# Helical minibinders against Bacillus MutT

The target is the DNA mismatch repair protein MutT from Bacillus.

Target sequence: MGYIEDMRQLVGNRPLILVGAHVIIINEKNELLLQLRSEKNIWCIPGGALECGESLEETAKREIYEETGLITEDLQFFHMFSGTDFFSIYPNGDQVYGVMAVYVCHHFHGSLQVDKQESKDLRFYSFDTLPETLAPQHKLILPLINGLTINKGCPAD

Starting binder: MYESDEEYEREVRRRAKEILRELGLDEKYADIIVHNAAESAKNGERYTEESLRKNLEIRKEFLQR

Computed backbone of the complex, before any changes:
């Protein structure tokens, strides 16, 4: 019972516009939190789909708590991603046009909660050692973050 | 028939790149197709040659609008 499942029963394979919120959580070592979502070792920036009645910020906070156990304090809106790089057509014919809101979070508390029975993992990674199996749409986001958030060290000039 | 998920995904990538070139589309879309293929295969849904081609033809039509 979910919004997407309900809508598919009504519209079949026609494109649905799905909006999600993801959070780039950065610790004091400038490492970002990644989530392993499947046994094929695909790492993702944590987040999930907007549900009716929520703002995007509310979605971001809810999904992070549900997926990681962390409570986020200050979400800074970073960017909204959309377009043909976020359009998917699945083998069953379902079409999804995604809109991804991305927040950055430097202040959070709580302890990471990993459910090992589902083969999911949570790890902080240095930007120098990102896993090779990062989700392709999430790979498109990371170069922008490296340019904006990793270090405020000014060039000497 | 494919003996492993990795073999399936490699073949999907190879075919997707070929079809994308035939259709005049950016080969970057192969990464998205392979990701979707891997996710759907967990539920027993795999691209066939015909469905992969139809998928990419739909993408071309979308981009031309």
């Amino acid at each position: 019972m979910g919004y997407i499942e309900d809508m598919r029963q009504l519209v079949g394979n026609r494109p649905l516009i799905l909006v999600g919120a993801h959070v780039i959580i950065i610790n004091e070592k400038n490492e970002l939190l990644l989530q392993l979502r499947s046994e094929k070792n695909i790492w993702c920036i944590p987040g999930g789909a907007l549900e009716c009645g929520e703002s995007l910020e509310e979605t971001a906070k809810r999904e992070i708590y549900e997926e990681t156990g962390l409570i986020t304090e200050d979400l800074q809106f970073f960017h909204m991603f959309s377009g043909t790089d976020f359009f998917s057509i699945y083998p069953n014919g379902d079409q999804v046009y995604g809109v991804m809101a991305v927040y950055v979070c430097h202040h959070f508390h709580g302890s990471l909660q990993v459910d090992k029975q589902e083969s999911k993992d949570l790890r902080f990674y240095s930007f120098d050692t990102l896993p090779e199996t990062l989700a392709p749409q999430h790979k498109l986001i990371l170069p922008l973050i490296n340019g904006l958030t990793i270090n405020k060290g000014c060039p000497a000039d | 028939m494919y003996e492993s998920d990795e073999e399936y995904e490699r073949e999907v990538r190879r075919r997707a790149k070929e079809i994308l070139r035939e259709l005049g589309l950016d080969e970057k879309y192969a990464d998205i197709i392979v990701h979707n293929a891997a996710e759907s295969a967990k539920n027993g849904e795999r691209y066939t040659e015909e469905s992969l081609r139809k998928n990419l033809e739909i993408r071309k039509e979308f981009l031309q609008r």

Every structure and binding change described here comes from computational prediction, not measurement.

## Around target P91 and D85

The first variant makes the binder replacement R46Y, and predicted affinity is essentially unchanged. Arginine and tyrosine both only graze target P91 from this loop position, so the starting design remains the current lead.

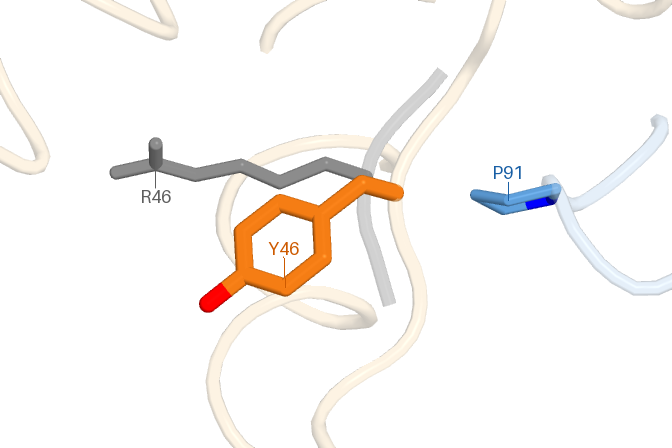
R46Y beside target P91, with the old side chain in gray, the new one in orange and target residues in blue. The close-ups each come from a single predicted structure, whose polar contacts are dashed; the text counts only contacts that most of the models share.

With E6N, K28M and I32V together, predicted affinity decreases. In the lead, binder E6 makes no stable contact, while K28 and I32 in helix 2 both meet target D85, through a salt bridge and packing respectively. The variant cannot be placed reliably on the target. Losing the charge pair is a plausible cause, though no replacement is isolated.

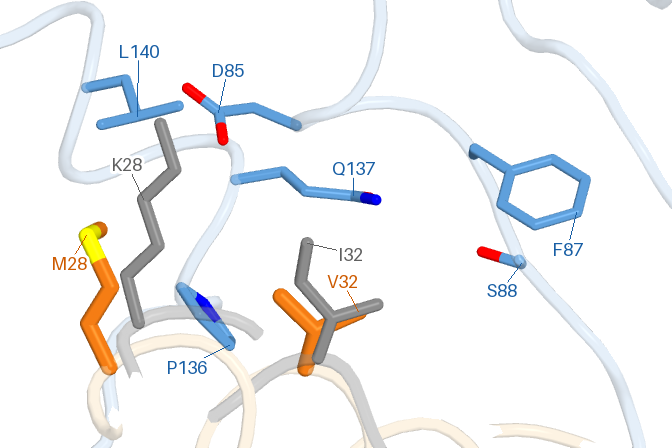
I32V and K28M near target D85, F87, S88 and P136.

Pairing I32V with K42S leaves predicted affinity about level. The shorter valine gives up packing on target D85 and brushes F87, S88, P136 and Q137. Serine loses the lysine's faint contact with target S38 and K40, while binder E39 gains a hydrogen bond to target Y90. Valine seems tolerable, but the lead stands.

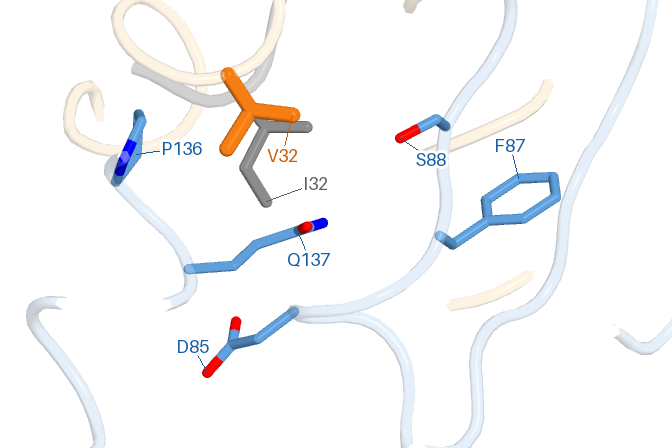
I32V among target D85, F87, S88, P136 and Q137.

Predicted affinity decreases for I32S, H35I and I58S. The original residues pack against the target: I32 on D85, H35 on I42 and P136, and I58 on I89. No dependable binding mode emerges, perhaps because two small polar serines cannot replace the isoleucines' nonpolar surface.

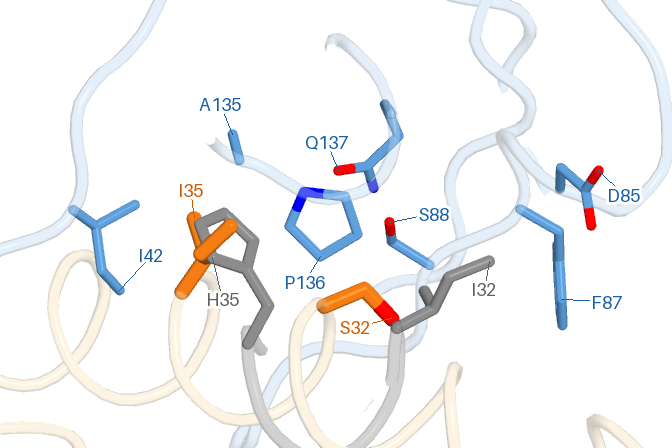
H35I and I32S near target I42, D85, F87 and P136.

## The target strand at F87

R59V alone decreases predicted affinity. From binder helix 3, the arginine hydrogen-bonds to the backbone of target T84 and F87 and lies against the F87 side chain. Valine has neither that reach nor side-chain donors, which may explain why the modelled placement becomes uncertain.

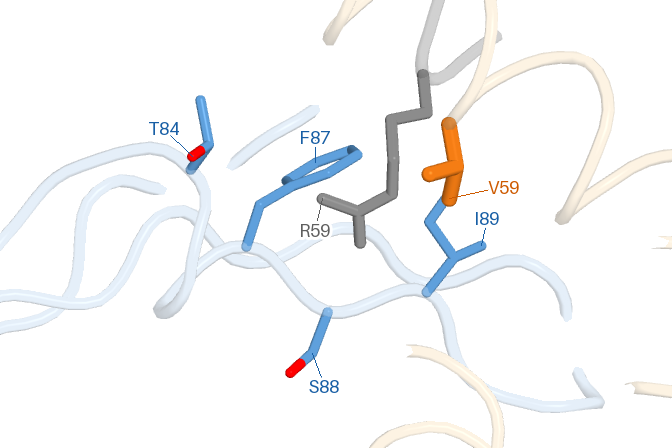
R59V beside target T84, F87, S88 and I89.

With F62Y, also in helix 3, predicted affinity increases, and the variant becomes the current lead. Phenylalanine packs on target F87 and Y97, whereas tyrosine keeps only F87. Elsewhere, binder K42 gains a hydrogen bond to the target S38 backbone, and binder E45 gains one to target N92. The new hydroxyl shows no partner, so the benefit may be indirect.

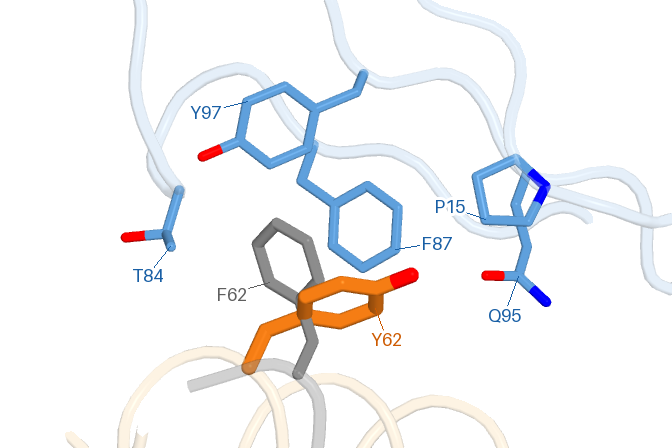
F62Y with target T84, F87, Q95 and Y97.

## The target loop at S38 to K40

K42R makes no appreciable difference to predicted affinity and is not retained. Lysine, in helix 2, bonds to the target S38 backbone and packs on E39 and K40. Arginine keeps the E39 contact but brings its positive charge close to target R37.

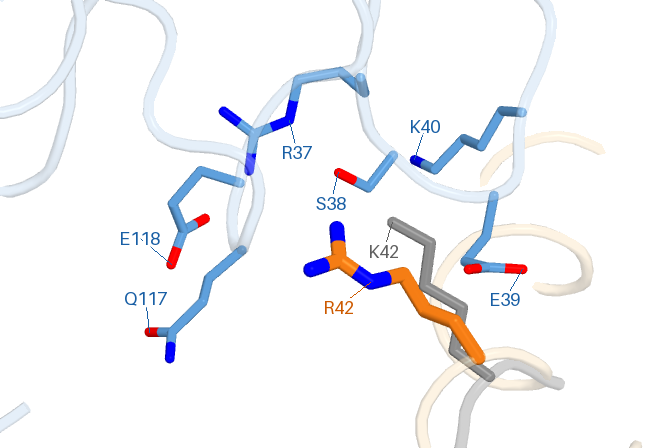
K42R near target R37, S38, E39 and K40.

Combining K42E and R46Y increases predicted affinity, and both enter the lead. Glutamate loses the lysine's hydrogen bond and only skims target S38, E39 and K40, while binder Y46 still just grazes target P91. These contacts do not explain the gain. Since R46Y was neutral earlier, the charge reversal near target R37 and K40 is the likelier contributor.

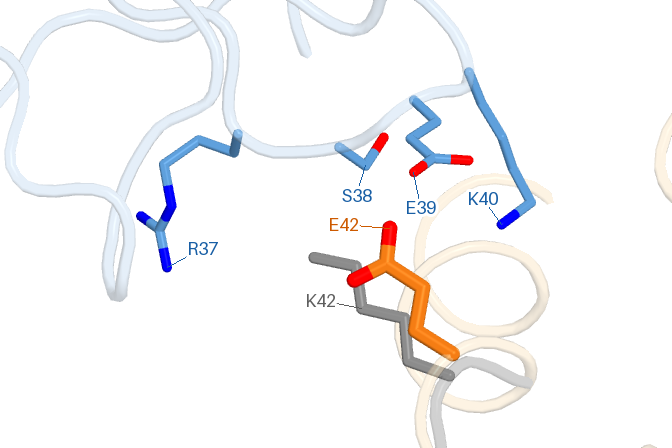
K42E near target R37, S38, E39 and K40.

## The central face, from target T84 to Y90

For I32Y with the reversion Y62F, predicted affinity decreases. Binder Y32 reaches target P136 as well as D85, and F62 still packs on target F87. However, hydrogen bonds from binder Y29 to target T84 and from binder N36 to target S88 disappear. The larger ring may displace helix 2, but undoing F62Y could also account for the result.

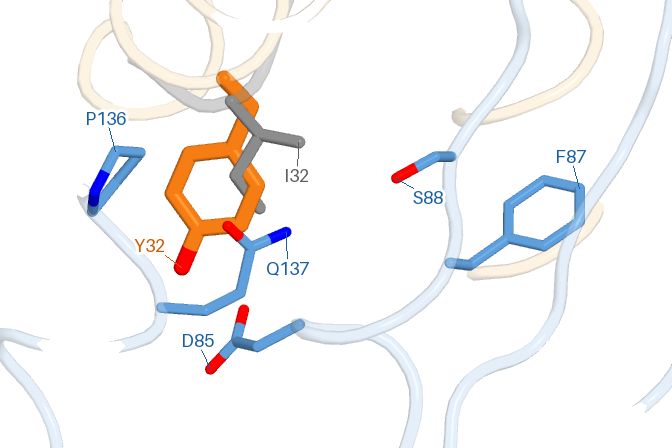
I32Y among target D85, F87, S88, P136 and Q137.

N36Q sharply decreases predicted affinity. Like asparagine, glutamine in this helix 2 position hydrogen-bonds to target S88 and packs on Y90, and it adds packing on S88. Binder Y29 gains a bond to target D85, but binder R59 stops packing on target F87. The contacts hardly explain so large a drop; one extra methylene may disturb a close fit.

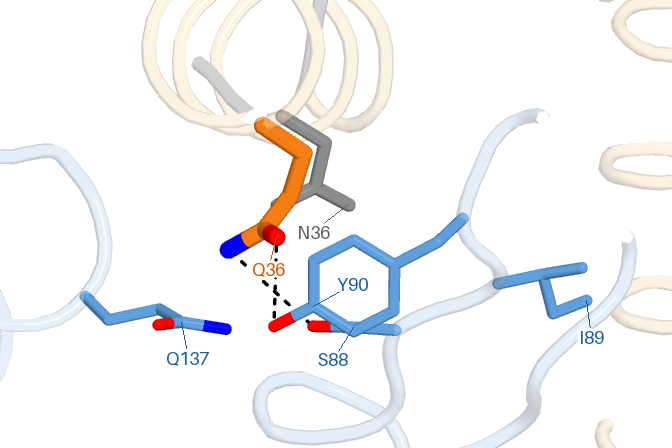
N36Q beside target S88, I89, Y90 and Q137.

Predicted affinity also decreases steeply with I32K and R59I, and no trustworthy complex results. Lysine puts a charge where isoleucine packed on target D85, while isoleucine at binder position 59 cannot make arginine's bonds to the target backbone. Either could contribute.

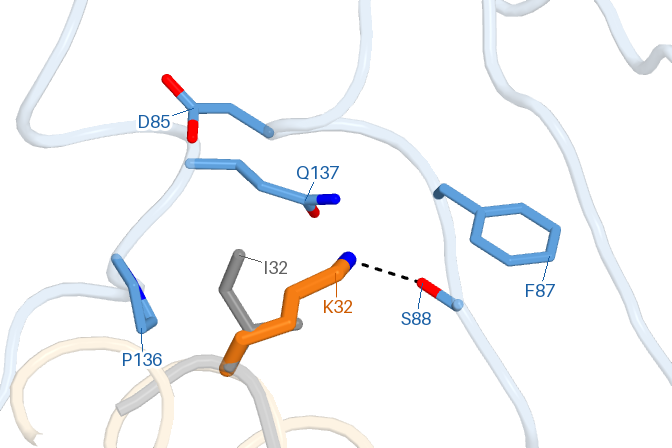
I32K among target D85, F87, S88, P136 and Q137.

On its own, R59M decreases predicted affinity. Methionine is long and flexible, yet makes only glancing contact with target F87 and I89 and none of arginine's hydrogen bonds. Binder I58 leaves target F87, and binder N55 shifts its backbone bond from target I89 to Y90. Length without hydrogen-bond donors appears insufficient.

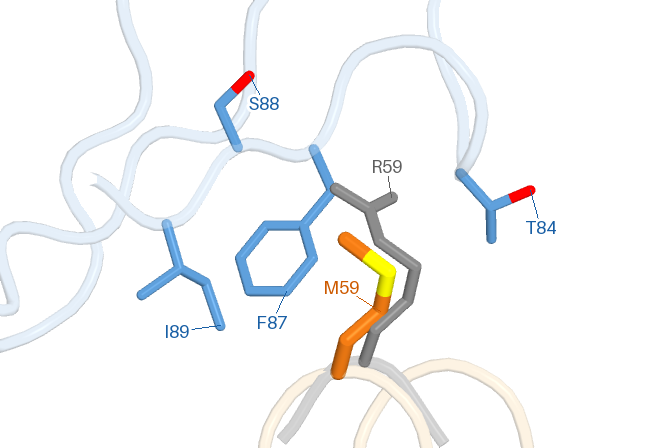
R59M beside target T84, F87, S88 and I89.

## The flanks of the interface

When Y29M accompanies E42M, predicted affinity decreases. Binder M42 packs on target K40, which glutamate only skimmed, but M29 in helix 2 loses the tyrosine's bond to target T84 and finds no stable partner. Binder K28 loses its salt bridge to target D85, and binder R59 loses its T84 bond and F87 packing. That end of the interface seems to loosen.

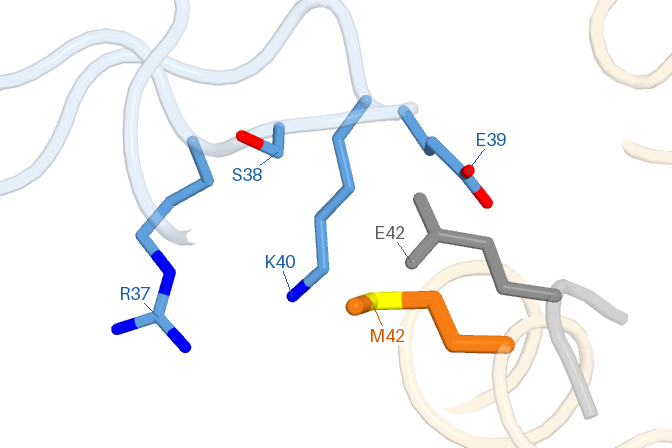
E42M near target R37, S38, E39 and K40.

The combination Y46R, Y47F and L63F decreases predicted affinity. Binder position 46 still grazes target P91, and position 63 still packs on target T84. In the binder loop, F47 keeps its packing on target Y90 and P91 but lacks the tyrosine's bond to the I89 backbone. Binder I32 gains target Q137, while I58 loses target F87. The missing hydroxyl is a reasonable suspect, though not tested alone.

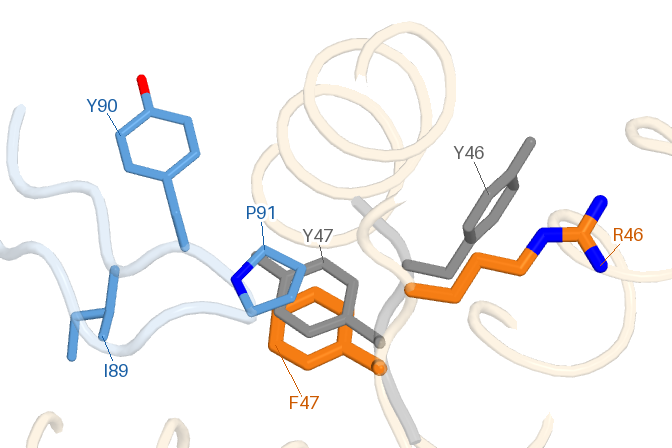
Y47F and Y46R beside target I89, Y90 and P91.

With E3K, D5Y and H35S, predicted affinity increases, and all three are carried forward. Binder position 3 stays clear of the target, but Y5 in helix 1 packs on target K40, where aspartate had no lasting contact. Serine keeps the histidine's contact with target P136 and gives up I42. Binder N36 and E39 gain packing on target S88 and Y90, respectively. Both the new ring and the smaller residue may help.

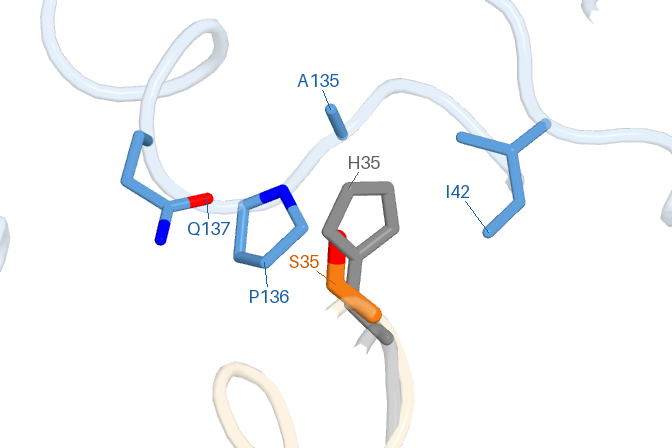
H35S near target I42, A135, P136 and Q137.

Predicted affinity decreases with Y29Q, A41M and R59L. Binder Q29 merely brushes target T84 and D85, losing the tyrosine's hydrogen bond, and M41 loses alanine's slight contact with target K40. Leucine packs on target F87 but cannot bond to its backbone as arginine does. The salt bridge from binder K28 to target D85 also goes. Lost polar contacts again offer a likely explanation.

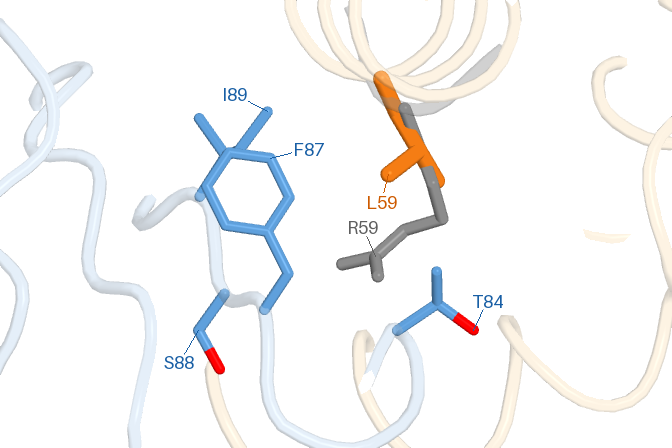
R59L beside target T84, F87, S88 and I89.

## Around target K40

Y5W together with S40G increases predicted affinity, giving a new lead. Tryptophan packs on target K40 as tyrosine did, while glycine in helix 2 only grazes target P91, on which serine packed. Binder E42 now hydrogen-bonds to target S38 and forms a salt bridge with K40. The broader ring or the room left by glycine may allow this; their contributions cannot be separated.

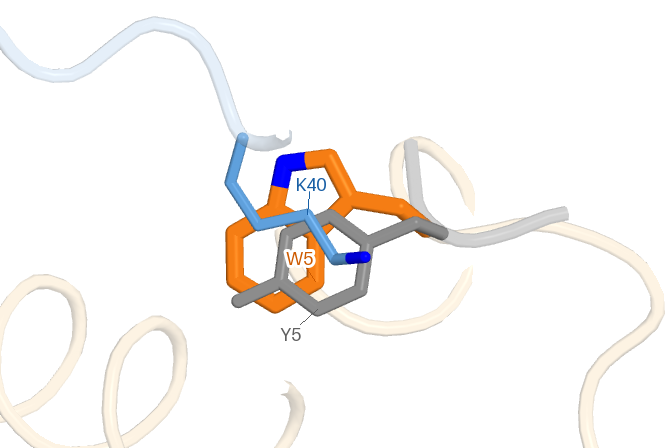
Y5W against target K40.

A38K decreases predicted affinity. Alanine in helix 2 packs on target K40; lysine does too, adding a bond to its backbone and packing on target I42. Binder E39 gains a salt bridge to target K40, but binder W5 and E42 lose their packing and salt bridge with it. The long, positive side chain probably disrupts a better arrangement, despite its added contacts.

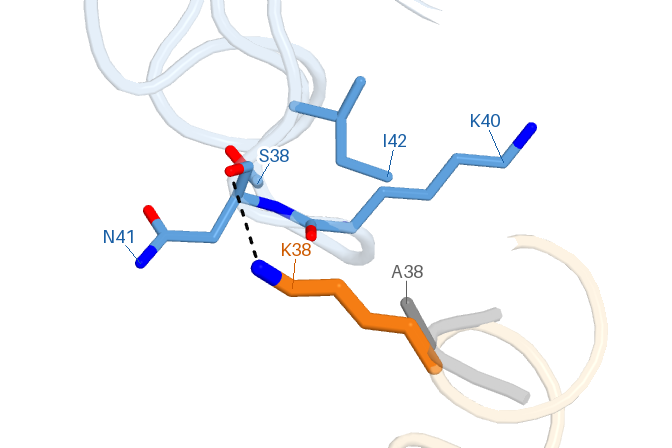
A38K among target S38, K40, N41 and I42.

## What the target favors

The best design is the lead obtained with Y5W and S40G. It differs from the start by E3K, D5W, H35S, S40G, K42E, R46Y and F62Y, with a confidently modelled interface and much higher predicted affinity.

Final binder: MYKSWEEYEREVRRRAKEILRELGLDEKYADIIVSNAAEGAENGEYYTEESLRKNLEIRKEYLQR

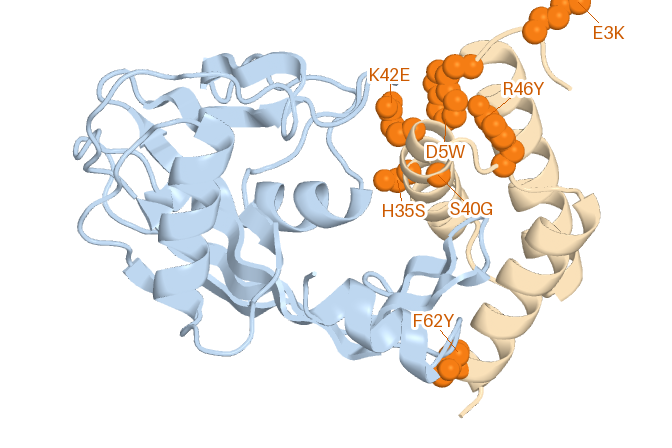
The final complex, with the target in pale blue, the binder in pale orange and side chains that differ from the start as orange spheres.

The predictions favor precisely placed hydrogen bonds along target T84 to Y90. The clearest preferences are binder R59, which reaches the target backbone, and N36, whose short amide meets target S88. Evidence from combined replacements also supports keeping binder Y29 for target T84, K28 for D85 and Y47 for the I89 backbone. Around these, the models favor tyrosine at binder position 62 against target F87, and retain compact nonpolar residues at 32 and 58.

Near target K40, the favored combination is an aromatic residue at binder position 5, alanine at 38 and glutamate at 42. Small residues at 35 and 40 accompany predicted gains, while position 46 appears permissive. The predictions argue against nonpolar substitutes for binder R59, lengthening N36 to glutamine, and crowding target K40 with a lysine at binder position 38.